Client: My target is a bacterial FeS cluster biogenesis domain-containing protein: MEDVDVEITESAVQEFKKMISEANAGQNAGIRFFISGDGCCASYGLDIVENAEPGDESIEKGGLKIFIQSEASEGLSAATIDFEQSGENAGFVIKGLPTCCCECEDEE

My starting binder is a nanobody: DVQLVESGGGLVQPGGSLRLSCAASGFIFSISLMSWFRQAPGKEREFIGAIGAENRAAYYADSEKGRFTISRDNSKNTLYLQMNSLRPEDTAVYYCAALGWSKKGEYRFRWYWGQGTLVTVSS

Where does it sit?

Consultant: Across the target's strands around Leu46, Ile48 and Phe92, beside a helix carrying Met19 and Ala23. Numbering runs sequentially along each chain, without an antibody scheme. All structures and binding effects here are computed, not measured.

Client: Can p.Leu33Glu with p.Glu106Val be regarded as beneficial?

Consultant: No, the pair is predicted to be highly detrimental. Originally, Leu33 in CDR1 rests against target Ile48, and Glu106 in CDR3 against target Val93. This candidate has no reliable placement, so a penalty for burying charge near Ile48 is only an inference. The starting design remains our reference.

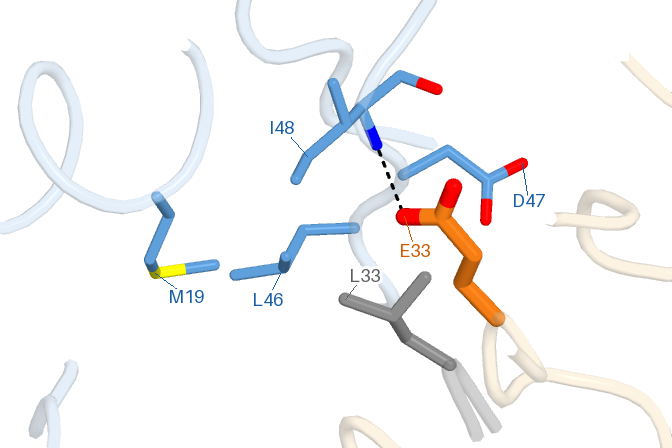
Here p.Leu33Glu appears near target Met19 and Ile48, with the old side chain gray, the new orange and target residues blue. Dashes in these pictures mark polar contacts in a single prediction; the text follows the consensus of the predictions, so the two can differ.

Client: If we make p.Leu33Tyr and p.Arg108Tyr, do we lose affinity?

Consultant: No, we gain a great deal of predicted affinity. Binder Tyr33 keeps target Ile48 and also reaches Met19, suggesting that the ring covers this hydrophobic patch better. In CDR3, Tyr108 retains target Val93 but gives up the salt bridge to Glu84. Binder Trp101 also picks up target Ile94 and Leu97. Neither mutation earns sole credit, and both enter the reference.

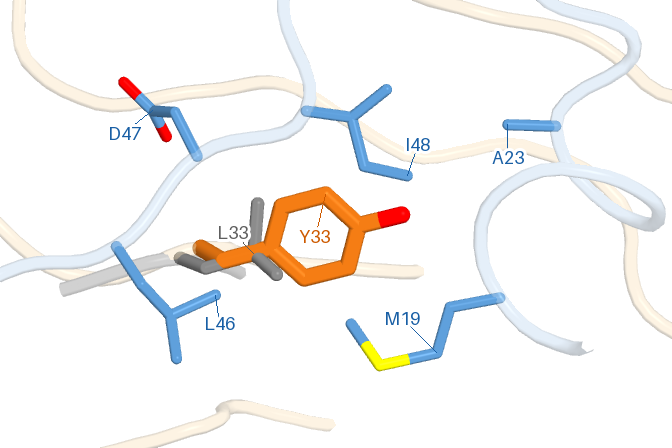
Mutation p.Leu33Tyr is shown with target Met19, Ala23 and Ile48.

Client: After p.Tyr107Pro and p.Tyr108Arg, does it bind more or less avidly?

Consultant: More avidly, the predictions suggest. Restored Arg108 recovers its salt bridge to target Glu84. Pro107 loses tyrosine's hydrogen bond to target Glu103 but keeps the backbone bond with Ile94 and contact with Leu97, perhaps while stiffening CDR3. Binder Glu54 also gains a salt bridge to target Arg32. This candidate becomes the reference.

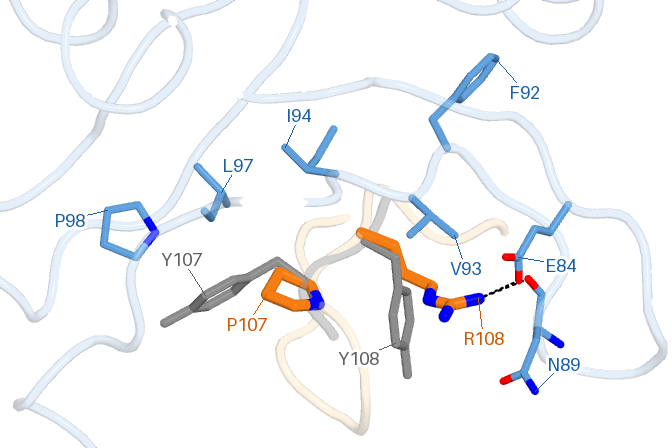
Mutations p.Tyr107Pro and p.Tyr108Arg appear with target Glu84, Val93, Ile94 and Leu97.

Client: Quick question: do p.Ala53Pro and p.Pro107Gln make it bind better?

Consultant: No, predicted binding stays about the same. In CDR2, Pro53 trades a backbone hydrogen bond to target Asp47 for packing against Phe34 and Asp47. Binder Gln107 keeps proline's contacts and adds a hydrogen bond to target Pro98's backbone. Gains and losses may cancel; the reference stays.

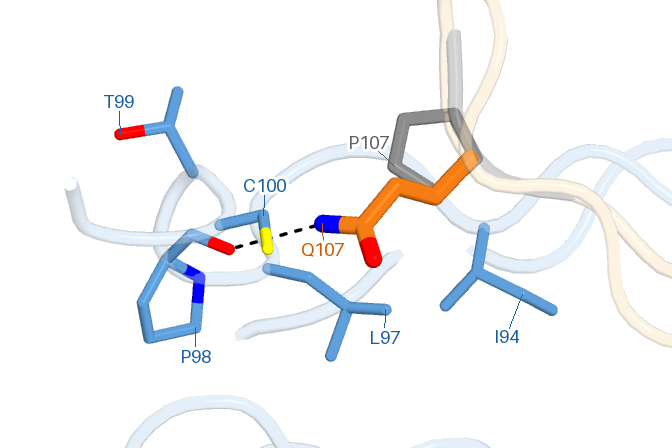
Mutation p.Pro107Gln is shown with target Ile94, Leu97 and Pro98.

Client: Is p.Ile28Trp with p.Leu99Arg expected to enhance or reduce affinity?

Consultant: It is expected to reduce it sharply. Ile28 in CDR1 only grazes target Ser43, whereas Leu99 in CDR3 nestles among target Met19, Leu46 and Phe92. A charge plausibly suits that greasy cluster poorly, but no dependable complex emerges to show it. We keep neither mutation.

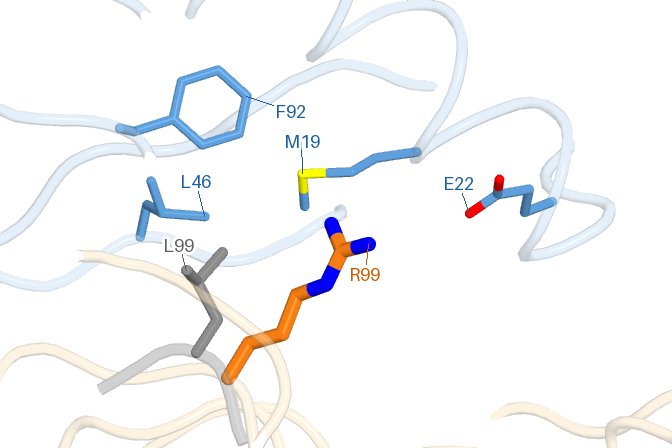
Mutation p.Leu99Arg appears with target Met19, Leu46 and Phe92.

Client: Does p.Ile28Thr with p.Trp101Ile improve binding, or is it a liability?

Consultant: It's a major predicted liability, so the reference holds. Trp101 in CDR3 spans target Ser43, Tyr44, Ile94 and Leu97; isoleucine merely brushes the first two. Binder Thr28 makes no lasting contact, but there is little to lose there, so the missing indole is the likelier cause.

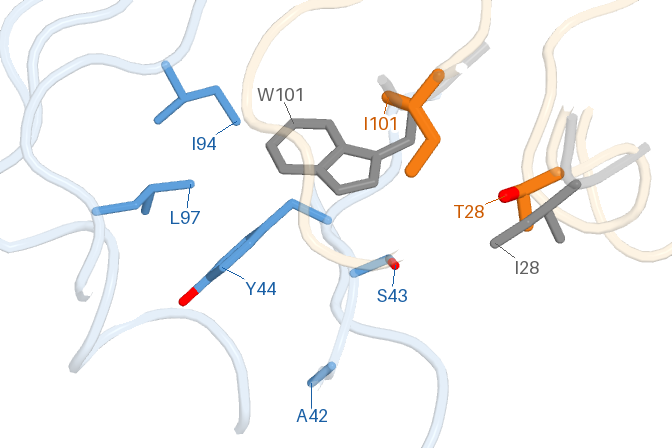
Mutations p.Trp101Ile and p.Ile28Thr appear with target Ser43, Tyr44, Ile94 and Leu97.

Client: Can p.Asn55Trp with p.Lys103Arg be considered beneficial?

Consultant: No, it is computed to be inconsequential. In CDR2, Trp55 loses asparagine's hydrogen bonds to target Asp47 and Ile48, while binder Arg56 gains a possibly compensating salt bridge to target Glu53. At CDR3 position 103, either side chain only skims the target's Cys41 loop. The reference is unchanged.

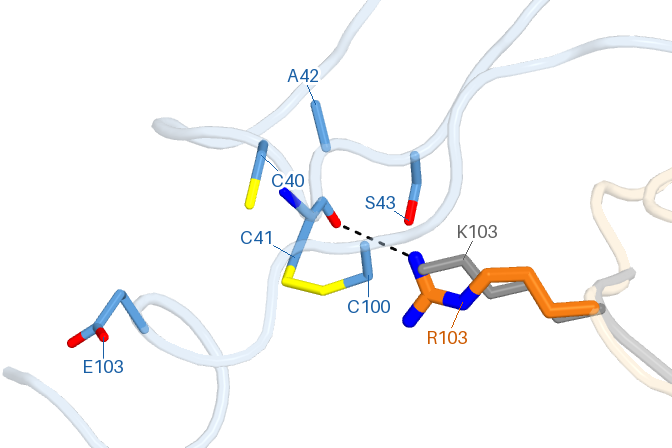
Mutation p.Lys103Arg is shown with target Cys40, Cys41 and Ala42.

Client: If we make p.Asn55Tyr and p.Arg110Gly, do we lose affinity?

Consultant: Yes, predicted affinity falls steeply, and both are dropped. Binder Tyr55 loses its hold on the target, as the tolerated tryptophan does. That points toward Gly110 in CDR3, which forfeits arginine's hydrogen bond to target Asn89 and may loosen the loop. However, binder Glu54 also loses its salt bridge, so the cause is uncertain.

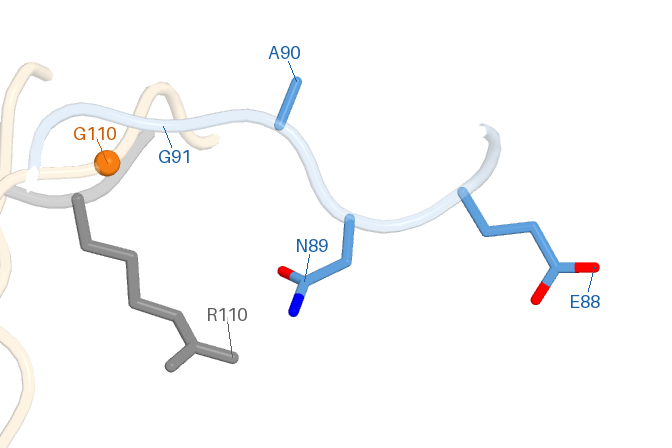
Mutation p.Arg110Gly appears with target Asn89, Ala90 and Gly91.

Client: After p.Ile31Asn and p.Trp101Phe, does it bind more or less avidly?

Consultant: Far less avidly, as modelled. Ile31 in CDR1 lies against target Phe34, Ser36 and Ser43; asparagine instead hydrogen-bonds to the two serines. Binder Phe101 retains only target Tyr44. The new polar bonds apparently cannot repay the lost hydrophobic coverage. The reference stands.

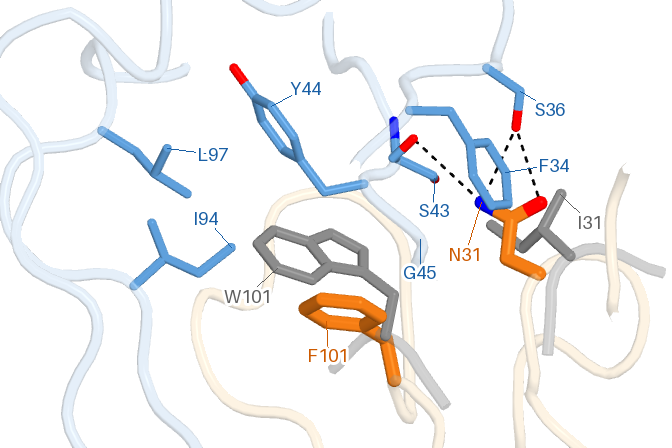
Mutations p.Ile31Asn and p.Trp101Phe appear with target Phe34, Ser36, Ser43 and Tyr44.

Client: Quick question: do p.Glu54Arg and p.Asn55Gly strengthen binding?

Consultant: No, computed binding hardly moves. In CDR2, Arg54 loses the salt bridge to target Arg32, stays against Phe34 and adds a hydrogen bond to Ile35's backbone. Both mutated positions keep their backbone bonds to target Asp47, which may help explain the tolerance. Neither mutation is adopted.

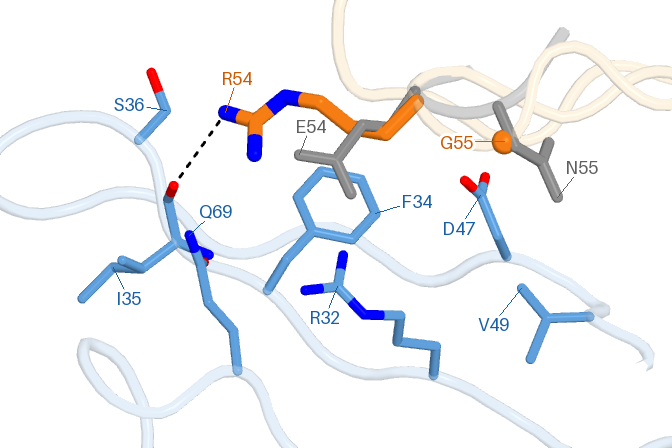
Mutations p.Glu54Arg and p.Asn55Gly appear with target Arg32, Phe34, Ile35 and Asp47.

Client: Should we expect p.Tyr33Arg with p.Glu106Gln to enhance or reduce affinity?

Consultant: Expect a large reduction. Binder Arg33 forms salt bridges with target Asp47 and Glu50, but leaves Met19, and the nanobody shifts position. Binder Gln106 removes a like charge near target Glu84 but nearly loses Val93. Better charge pairing seems insufficient to offset the disturbed packing, and we keep the reference.

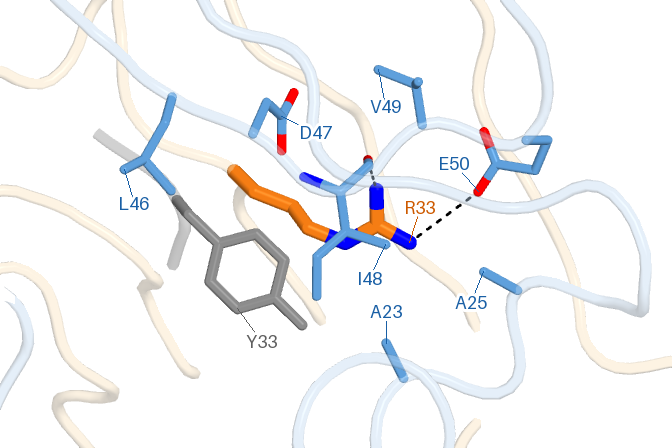
Mutation p.Tyr33Arg is shown with target Asp47, Ile48 and Glu50.

Client: Does p.Glu54Ile with p.Lys103Tyr improve binding, or is it a liability?

Consultant: Neither; it's predicted to be neutral. Binder Ile54 keeps target Phe34 and the backbone bond to Asp47, without the salt bridge. Binder Tyr103 settles against target Cys41, Ala42 and Cys100, which lysine scarcely reaches. The extra contact brings no net benefit, so the reference stays.

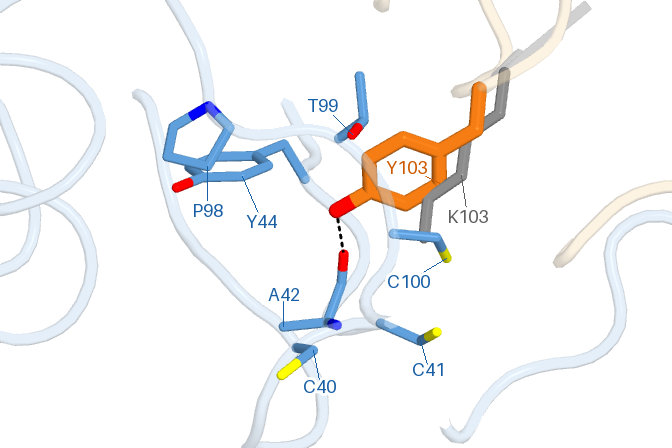
Mutation p.Lys103Tyr appears with target Cys41, Ala42 and Cys100.

Client: Can p.Tyr33Gln with p.Glu54Gln be regarded as beneficial?

Consultant: No, it is modelled as strongly detrimental and is set aside. Binder Gln33 touches target Ile48 but misses Met19. Binder Gln54 replaces the salt bridge to target Arg32 with a hydrogen bond. Since other candidates tolerate arginine or isoleucine at 54, losing the ring at 33 probably matters more.

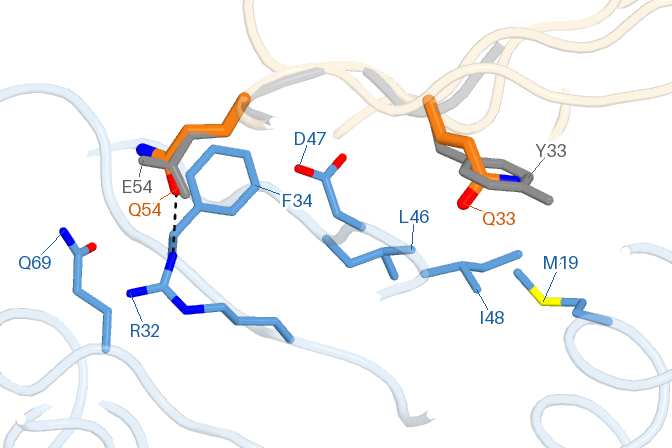
Mutations p.Glu54Gln and p.Tyr33Gln appear with target Met19, Arg32, Phe34 and Ile48.

Client: If we make p.Gly52Lys and p.Phe109Leu, do we lose affinity?

Consultant: Yes, computed affinity drops heavily. Phe109 in CDR3 contacts target Phe33, Tyr44, Gly45, Leu46, Phe92 and Ile94; leucine keeps only Leu46 and Phe92, apparently underfilling the pocket. Lys52 in CDR2 gains a salt bridge to target Glu50, but its bulk may disturb its neighbours, since binder Tyr33 loses target Met19. Either could hurt, and neither is kept.

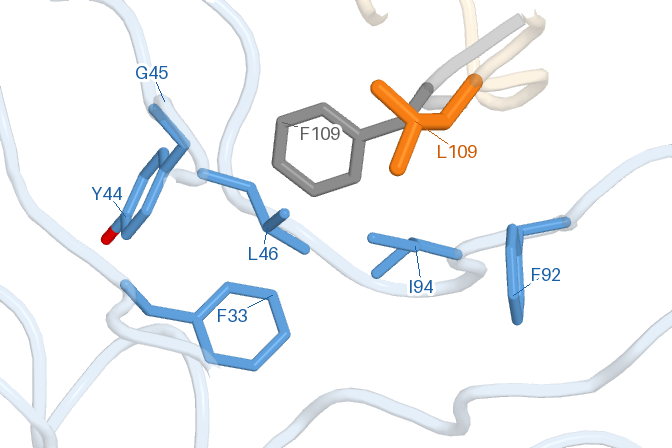
Mutation p.Phe109Leu is shown with target Phe33, Tyr44, Leu46 and Phe92.

Client: After p.Ala53Asn and p.Arg108Tyr, is binding more or less avid?

Consultant: Much less avid, by prediction, so the reference holds. Binder Tyr108 again gives up the salt bridge to target Glu84. Binder Asn53 adds contact with target Phe34, while neighbouring Asn55 loses its hydrogen bonds. The contacts don't fully explain this: Tyr108 also occurs in an improved candidate, and losing those bonds is tolerated elsewhere.

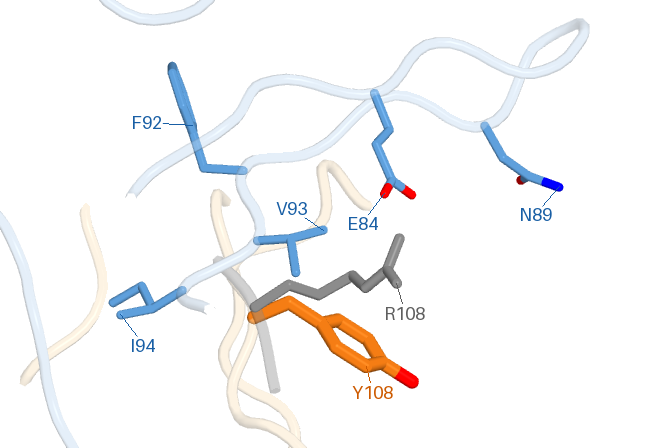
Mutation p.Arg108Tyr appears with target Glu84 and Val93.

Client: Quick question: do p.Pro107Leu and p.Phe109Ala make it bind better?

Consultant: No, it is predicted to bind far worse. Binder Ala109 keeps the backbone bond to target Phe92 but none of the ring's packing. Binder Leu107 adds target Tyr44, while binder Trp101 loses both that residue and target Leu97. The emptied pocket is a likely cause. We retain the reference.

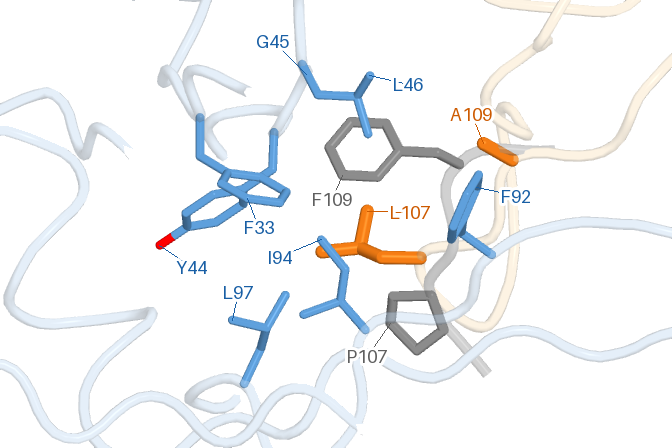
Mutations p.Phe109Ala and p.Pro107Leu appear with target Tyr44, Phe92, Ile94 and Leu97.

Client: Is p.Tyr59Asn with p.Phe109Leu expected to be affinity-enhancing or affinity-reducing?

Consultant: Expected to be strongly reducing. Tyr59 in CDR2 lies against target Ala23, Ala25 and Ile48 and hydrogen-bonds to Ile48's backbone; the shorter asparagine makes only glancing contact. Binder Leu109 again reaches just part of its pocket. Both lost rings may contribute, and neither mutation is kept.

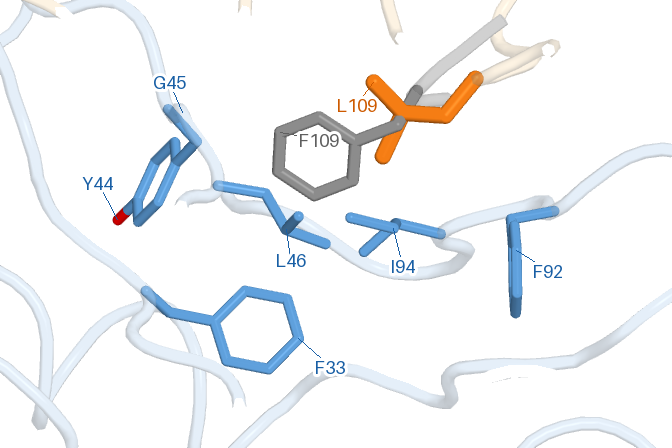
Mutation p.Phe109Leu is shown with target Gly45, Leu46, Phe92 and Ile94.

Client: Which design is best overall?

Consultant: The third candidate, predicted to bind far better than the start. Its net mutations are p.Leu33Tyr and p.Tyr107Pro, with Arg108 restored: DVQLVESGGGLVQPGGSLRLSCAASGFIFSISYMSWFRQAPGKEREFIGAIGAENRAAYYADSEKGRFTISRDNSKNTLYLQMNSLRPEDTAVYYCAALGWSKKGEPRFRWYWGQGTLVTVSS

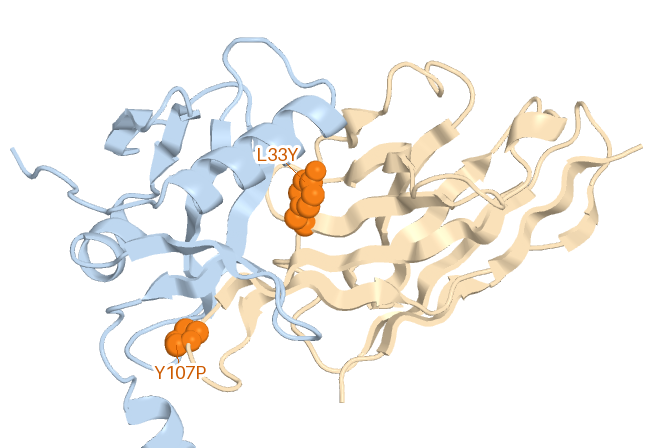
The final complex shows the target in pale blue and the binder in pale orange, with side chains differing from the start as orange spheres.

Client: So what does this target want from a binder?

Consultant: The predictions favor broad hydrophobic and aromatic coverage, though paired mutations make each position's role an inference. In CDR3, that means Phe109 in the pocket around target Leu46 and Phe92, Trp101 spanning target Tyr44 and Leu97, and nonpolar Leu99. In the other loops, it means Tyr33 bridging target Met19 and Ile48, Ile31 against target Phe34, and Tyr59 beside target Ala23.

They also favor keeping the backbone pairing of binder positions 107 and 109 with target Ile94 and Phe92 and, less certainly, binder Arg108 and Arg110 facing target Glu84 and Asn89. Binder positions 54, 55 and 103 can accept quite different side chains, without evident gain. Avoid charges at binder positions 33 and 99, smaller replacements for the central aromatics, and trading hydrophobic packing for extra hydrogen bonds or salt bridges.